# An antibody Fv against a sigma-70 region 4 domain

A tryptophan marked the site on this target, an RNA polymerase sigma-70 region 4 domain-containing protein from Actinomycetes. It lay on a largely helical surface that combined a hydrophobic patch with several acidic residues.

Target sequence: MRLAETLDRIDIYRARYGQAREYMAWFLPAWQLLTDDDRFVLEAFFLGDGTQDEAVQRVCDHFYVERASAYQKKSRALARLTSALYGRL

Starting Fv: VH: EVQLVQSGAEVKKPGSSVKVSCKASGYTFNKYDISWVRQAPGQGLEWMGEIILSRGTAYYAQKFQGRVTITADESTSTAYMELSSLRSEDTAVYYCARVRGIWSYGMSYWGQGTLVTVSS VL: NFMLTQPHSVSESPGKTVTISCTRSSGNILYSWFQWYQQRPGSAPTTVIYRTFSRASGVPDRFSGSIDSSSNSASLTISGLKTEDEADYYCQSYDVQHDVIVFGGGTKLTVL

Predicted structure:
């Protein structure tokens, strides 16, 4: 299962209490291990309410970087979250 | 800029009803939820209920079930909270707040508050 | 339903660090997100922390949120304490089982 699908599934589990709490209890410890920068990047791309273009621009503005670097930050933040979730560092 | 502007202060008698409005601007109204929270003098924040605008469904705290009705008019981007059978302990500042996203259920923006005074 | 318990008051000197706790009475602290709100007298609350760890726009990085699973609590930490931080602070979570929002009782922060 792709990490982006995992993030989306937390949304849809709102109405299925048992699975929602199980996913949150698995997700939050990993999320806590991330840096503020990684969380900002992942929030912009996956947890925000705007378009992908708006998310990229928000990351660019926050870090004073260009779009290519913003996408690099997305990939690195996803990799670190994946390692935290599945126990690889 | 996101704003939530509430109707003005009200003085009510016991047994009557009050309806507070909350006009939203600066965002797509039906993409977010509106919660209602009250605060009695010197007391903490107390959640009353919310309306889920994407579904048109309202949820209420058990304490207020049967006395509170939360509605919205999408054409005017306005949410309403009506509290019936008022008592003196309902004297409070009533806030509307935009609920941040489907991930956290937290308030992202708050209205300025509406003082409702219930006195005989 | 669960309750969120906060200390009634905390105080600390300017420049120091204060931590305000928010303990969940039943069920696991990890089941849902936490928010923290700041409220000055006569004003509406404002959001300081959302999604447990994230600072709201305009909130300085001396504000941070954390979780401690062993004590089943969330915390708001304010370092480099300033006199303008004197306010009431509320934690808030969501009861997934009952679809209700839960507030803590509030903590009065005094900066001496």
């Amino acid at each position: 299962m792709r990490l982006a699908e995992t993030l989306d599934r937390i949304d849809i589990y709102r109405a299925r209490y048992g699975q929602a709490r199980e996913y949150m209890a698995w997700f939050l410890p990993a999320w806590q291990l991330l840096t503020d920068d990684d969380r900002f990047v992942l929030e912009a791309f996956f947890l925000g309410d705007g378009t992908q273009d708006e998310a990229v621009q928000r990351v660019c503005d926050h870090f004073y970087v260009e779009r290519a670097s913003a996408y690099q930050k997305k990939s690195r933040a996803l990799a670190r979250l994946t390692s935290a979730l599945y126990g690889r560092l | 800029e996101v704003q939530l502007v509430q109707s003005g202060a009200e003085v009510k008698k016991p047994g009557s009803s009050v309806k507070v409005s909350c006009k939203a601007s600066g965002y797509t109204f039906n993409k977010y939820d509106i919660s209602w929270v009250r605060q009695a003098p010197g007391q903490g924040l107390e959640w009353m209920g919310e309306i889920i605008l994407s579904r048109g469904t309202a949820y209420y705290a058990q304490k207020f079930q049967g006395r509170v009705t939360i509605t919205a008019d999408e054409s005017t981007s306005t949410a309403y909270m009506e509290l019936s059978s008022l008592r003196s302990e309902d004297t409070a500042v009533y806030y509307c707040a935009r609920v941040r996203g489907i991930w956290s259920y937290g308030m992202s923006y708050w209205g300025q508050g509406t003082l409702v005074t219930v006195s005989s | 339903n669960f309750m969120l318990t906060q200390p009634h008051s905390v105080s600390e000197s300017p420049g120091k660090t204060v931590t305000i706790s928010c303990t969940r009475s039943s069920g696991n602290i990890l089941y849902s997100w936490f928010q923290w709100y700041q409220q000055r007298p006569g004003s509406a609350p404002t959001t300081v922390i959302y999604r447990t760890f994230s600072r709201a726009s305009g909130v300085p990085d001396r504000f941070s949120g954390s979780i401690d699973s062993s004590s089943n609590s969330a915390s708001l930490t304010i370092s480099g304490l300033k006199t303008e931080d004197e306010a009431d602070y509320y934690c808030q979570s969501y009861d997934v089982q009952h679809d209700v929002i839960v507030f803590g009782g509030g903590t009065k922060l005094t900066v001496l």

All structures and binding effects described here were computed, not measured in a laboratory. Binder residues carry H: (heavy chain) or L: (light chain), target residues have no prefix, and numbering is sequential along each chain. Each variant was built on the best design so far, called the parent.

## The light-chain loops along the helices

The first variant combined L:L30F and L:D99F. In CDR-L1, L:L30 had rested against A25, L28 and P29, while L:D99 in CDR-L3 had no steady partner. Carrying both, the Fv was predicted to be a weaker binder than the parent. L:F30 exchanged A25 for Q32, and L:F99 reached R14, so new contacts alone were apparently not enough.

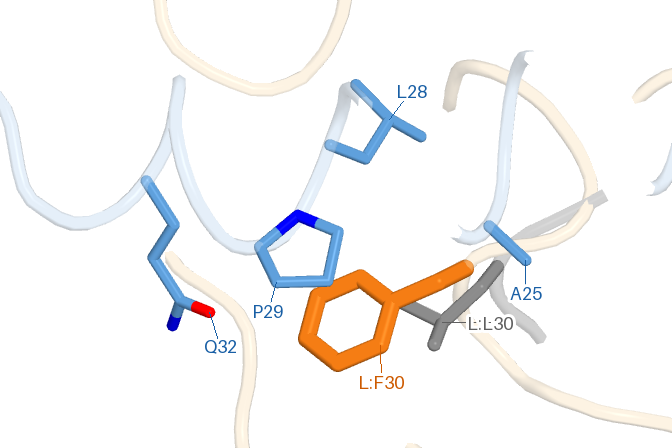
L:L30F is shown with the old side chain gray, the new one orange, and target residues A25, L28, P29 and Q32 blue. The close-ups each come from a single predicted structure, whose polar contacts are dashed; the discussion ignores those that don't recur across predictions.

L:V96F and L:Q97Y replaced two CDR-L3 residues that lay against Y17. Predicted binding deteriorated versus the parent. L:F96 met R21 and M24 instead, L:Y97 grazed R21, and L:L30 lost A25 and L28. The bulkier rings may have pushed the Fv into this shifted position.

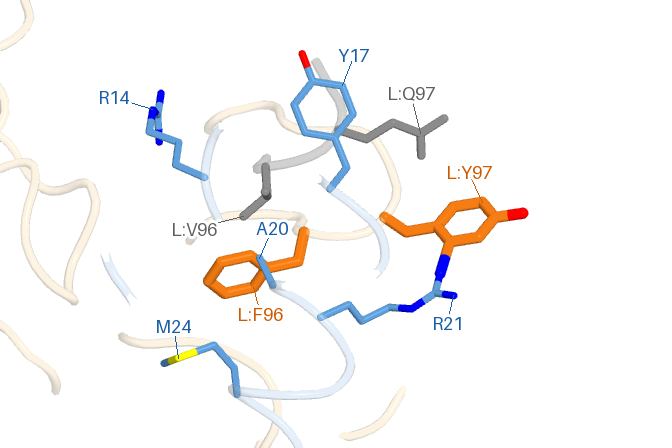
L:V96F and L:Q97Y appear with Y17, R21 and M24.

L:S32N and L:R51F changed a serine that brushed M24 and L28, and a CDR-L2 arginine that lay against E43 and L47, forming a salt bridge with E43. In silico, affinity declined sharply. No reliable complex emerged, although losing the charge pair was a plausible cause.

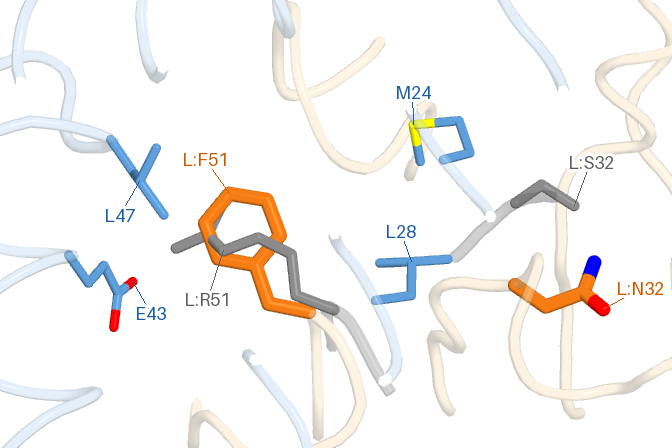
L:R51F and L:S32N appear with M24, L28, E43 and L47.

L:L30V shortened the leucine on A25, L28 and P29, and L:Q97L replaced the glutamine on Y17. This variant was predicted to bind more weakly than the parent. The pose moved, L:V30 kept only P29, and L:L97 hardly reached R21. Valine may have been too short to span the patch.

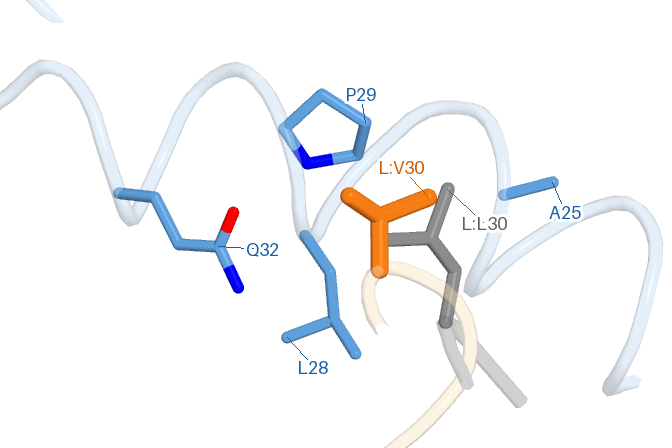
L:L30V is shown beside A25, L28, P29 and Q32.

L:Y31S and L:Q97I replaced the CDR-L1 tyrosine covering R21 and A25 and the glutamine on Y17. Modelled binding deteriorated greatly. In a shifted pose, L:S31 only skimmed M24 and L28, and L:I97 only R21. H:R55 found Y17, but L:R55 lost its salt bridge to D36. The tyrosine's broad ring may have helped seat the light chain.

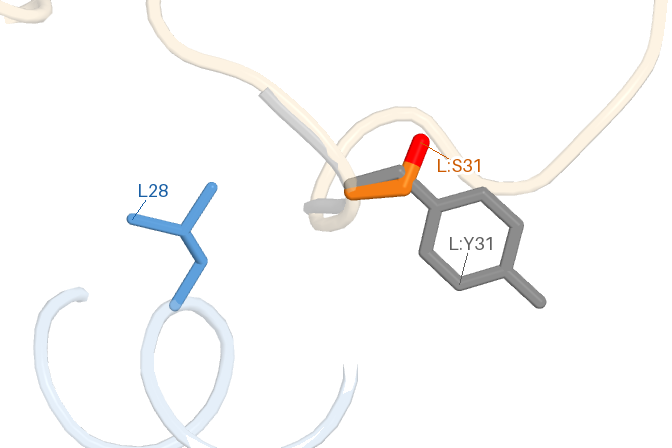
L:Y31S is shown near L28, with the parent laid onto the new pose.

## CDR-L2 and the heavy-chain loops

H:E50D shortened a CDR-H2 residue with no steady contact, while L:F53H replaced the CDR-L2 ring lying on W31, Q32 and R39. In silico, affinity fell far below the parent's. The Fv shifted, and H:D50 formed a salt bridge with R16. L:H53 hydrogen-bonded to R39 but left W31, suggesting that polar gains could not repay lost packing there and in CDR-L1.

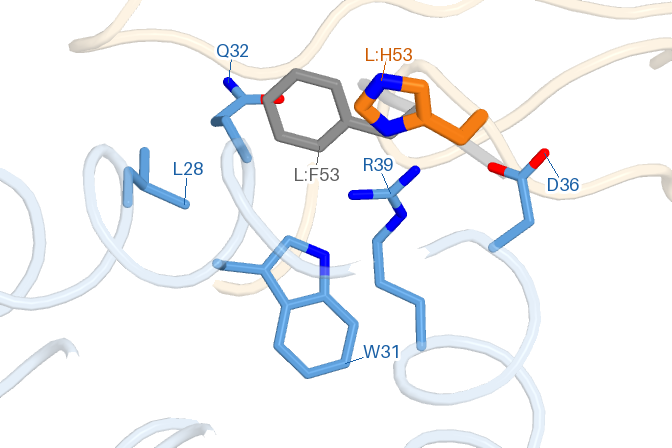
L:F53H appears with W31, Q32 and R39.

H:K31S and H:I102K changed a CDR-H1 lysine hydrogen-bonded to the D49 backbone and a CDR-H3 residue with no lasting contact. Carrying them, the Fv was expected to bind about as well as the parent, which was retained. Neither new residue engaged the target steadily, so that hydrogen bond seemed dispensable.

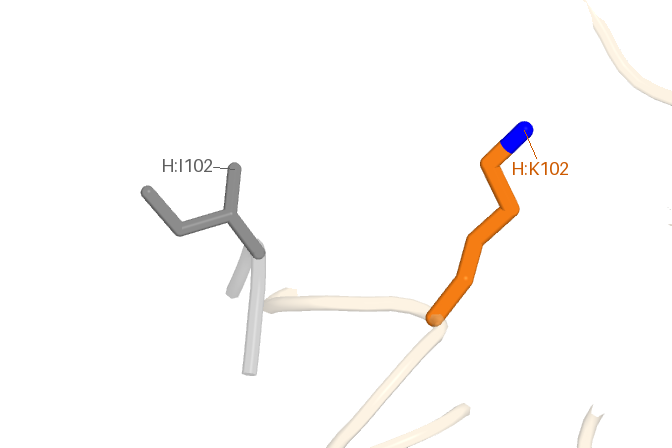
H:I102K is shown with the parent laid onto the new pose and no target residue close enough to draw.

H:I102Y changed the same unengaged isoleucine, and L:R51Y replaced the arginine paired with E43. Computed binding deteriorated versus the parent. H:Y102 found no steady partner, while L:Y51 still lay against E43 and L47 but could not form the salt bridge. This pointed to a need for charge as well as bulk.

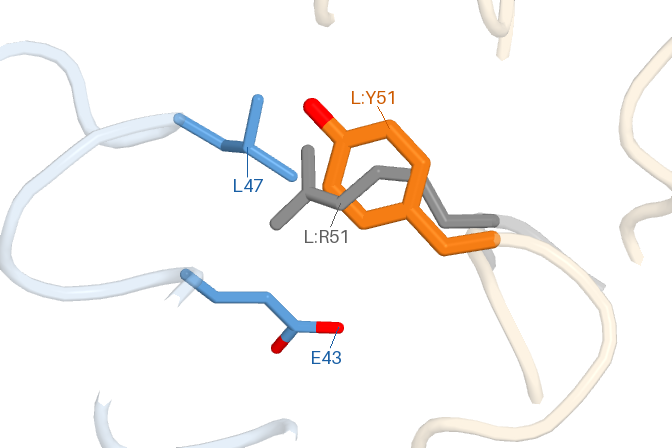
L:R51Y is shown beside E43 and L47.

## The aromatic contacts and CDR-L3

L:Y31N and L:Q97L replaced the ring on R21 and A25 and the glutamine on Y17. In silico, affinity declined steeply. The complex was too uncertain to interpret, though the result echoed the earlier variant with a small polar residue in place of L:Y31.

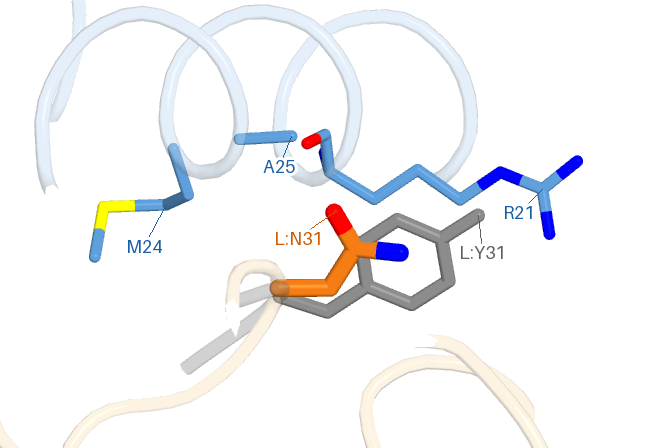
L:Y31N appears with R21, M24 and A25, with the variant laid onto the parent's pose.

H:Y32G, paired with H:E50D at the unengaged glutamate, removed a CDR-H1 side chain that both leaned on D49 and hydrogen-bonded to it. This Fv was predicted to be a much weaker binder than the parent. It could not be placed confidently, but glycine could replace neither the ring nor its hydroxyl and may have loosened the loop.

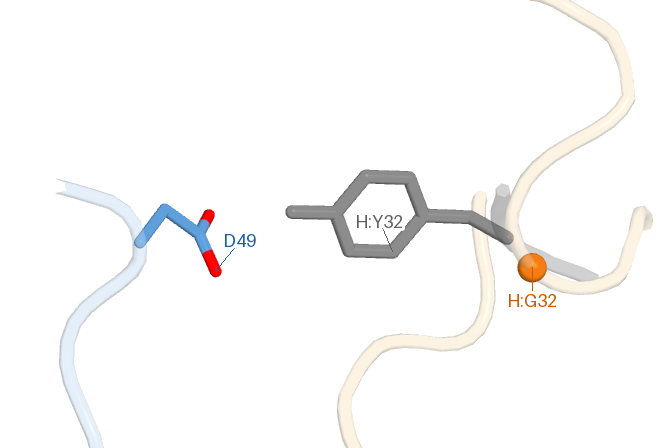
H:Y32G is shown beside D49.

L:F53Q and L:Q97V replaced the phenylalanine on W31, Q32 and R39 and the glutamine on Y17. Predicted binding deteriorated severely. No dependable pose was available, but the result again fitted a preference for a hydrophobic ring beside W31.

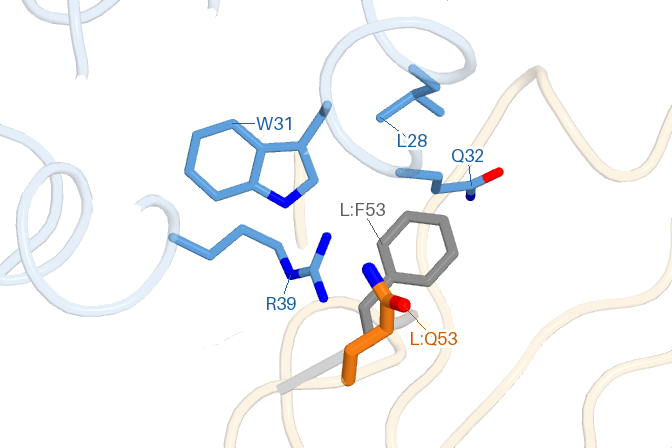
L:F53Q appears with L28, W31, Q32 and R39.

L:R51N and L:V96W changed the arginine on E43 and L47 and the valine on Y17. In silico, affinity dropped far below the parent's. The new contacts were unresolved, and the missing charge, crowding at CDR-L3, or both could have been responsible.

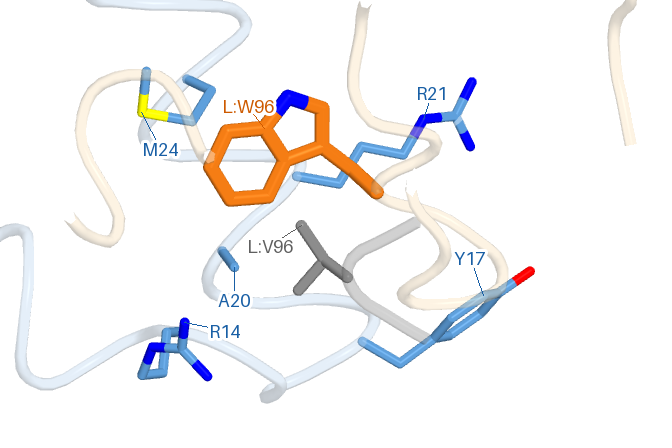
L:V96W appears with Y17, R21 and M24.

## The hydrophobic patch and the surrounding loops

L:L30Y and L:F53W replaced the leucine on A25, L28 and P29 and the phenylalanine on W31, Q32 and R39. Carrying both, the Fv was predicted to be a stronger binder, and it became the parent. The pose shifted, yet both positions kept their partners, and L:Y30 added packing and a hydrogen bond with Q32. Its hydroxyl, absent from the earlier L:F30, may have helped, as may the larger ring of L:W53. Neither replacement was tested alone.

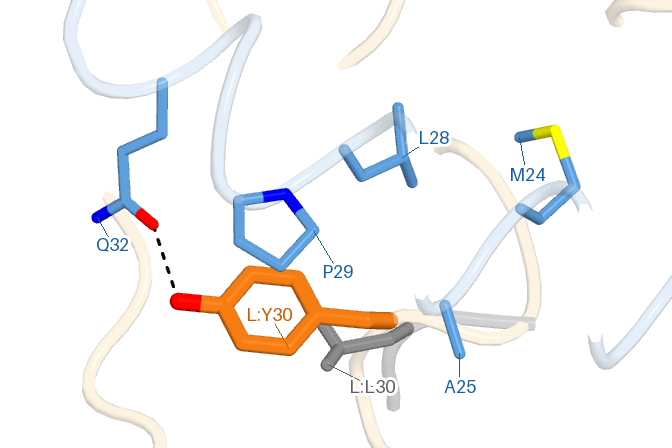
L:L30Y is shown beside A25, L28, P29 and Q32.

H:R55K changed a CDR-H2 arginine with no steady partner, and H:Y105D replaced a CDR-H3 tyrosine that rested on R14 in this parent. Predicted binding improved, and both replacements were carried forward. Neither new residue held a contact, but the Fv shifted. H:R100 gained a salt bridge with D49 and a hydrogen bond to the L47 backbone, while H:W103 left F27. The benefit therefore seemed indirect.

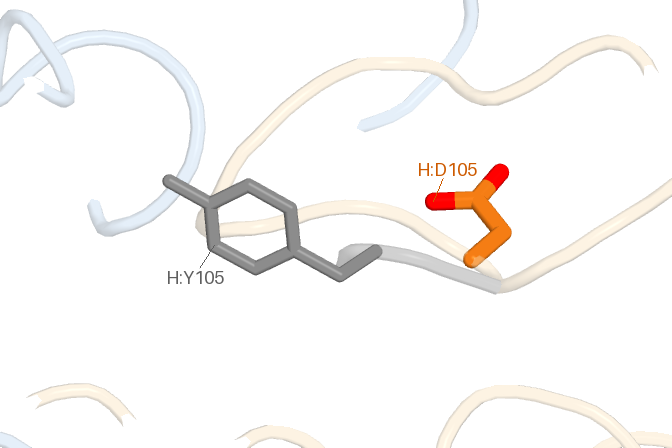
H:Y105D is shown with the parent laid onto the new pose and no target residue near enough to draw.

H:T57Y and L:R51W replaced an unengaged CDR-H2 threonine and the arginine bridging to E43. In silico, affinity declined greatly relative to the parent. The Fv adopted a different pose, with H:Y57 on I12 and Y13, and L:W51 on F27, L28, W31 and L47. That hydrophobic packing apparently could not compensate for losing the salt bridge and the earlier arrangement.

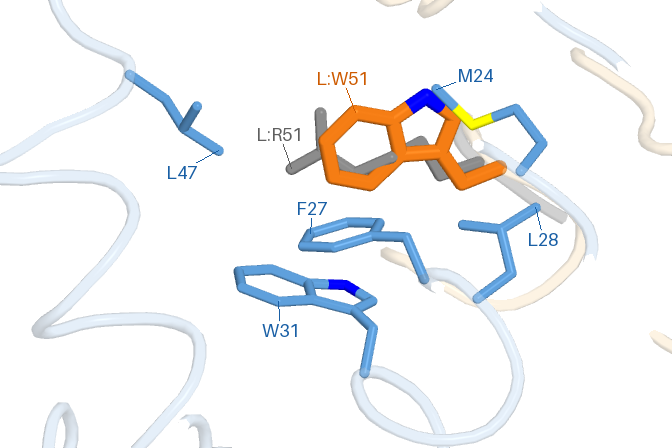
L:R51W appears with F27, L28, W31 and L47, with the parent laid onto the new pose.

## The interface as a whole

The best design carried L:L30Y, L:F53W, H:R55K and H:Y105D. Its interface was modelled confidently, and it was predicted to bind far better than the starting Fv.

Final Fv: VH: EVQLVQSGAEVKKPGSSVKVSCKASGYTFNKYDISWVRQAPGQGLEWMGEIILSKGTAYYAQKFQGRVTITADESTSTAYMELSSLRSEDTAVYYCARVRGIWSDGMSYWGQGTLVTVSS VL: NFMLTQPHSVSESPGKTVTISCTRSSGNIYYSWFQWYQQRPGSAPTTVIYRTWSRASGVPDRFSGSIDSSSNSASLTISGLKTEDEADYYCQSYDVQHDVIVFGGGTKLTVL

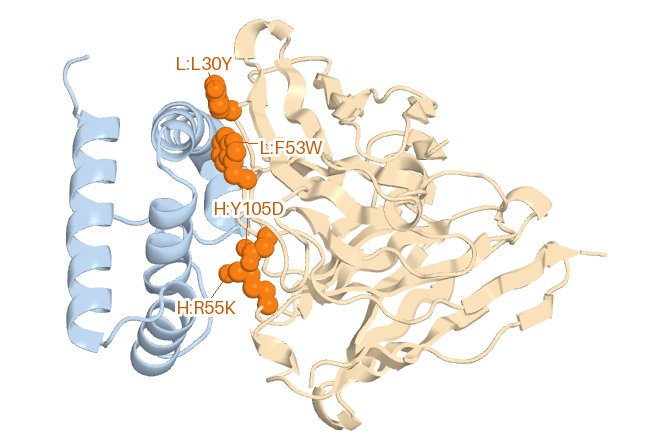
The final complex is shown with the target pale blue, the binder pale orange and the replaced side chains as orange spheres.

The predictions favored large aromatic side chains across the target's hydrophobic patch. L:Y30 covered A25, L28 and P29 and bonded to Q32, L:Y31 lay on R21 and A25, and L:W53 met L28, W31, Q32 and R39. The framework residue L:W33, never varied, covered M24, F27, L28 and W31.

At the acidic residues, they favored arginines and hydrogen-bond donors: L:R51 and L:S54 at E43, L:R55 at D36, and H:R100 and H:Y32 at D49.

They disfavored neutral replacements for L:R51, smaller side chains at L:L30, L:Y31, L:F53 or H:Y32, and large rings at L:V96. Every variant that altered L:Q97 or carried H:E50D was also predicted to bind more weakly. Because replacements always came in pairs, these preferences remained inferences, best supported for a positive charge facing E43 and a broad aromatic ring beside W31.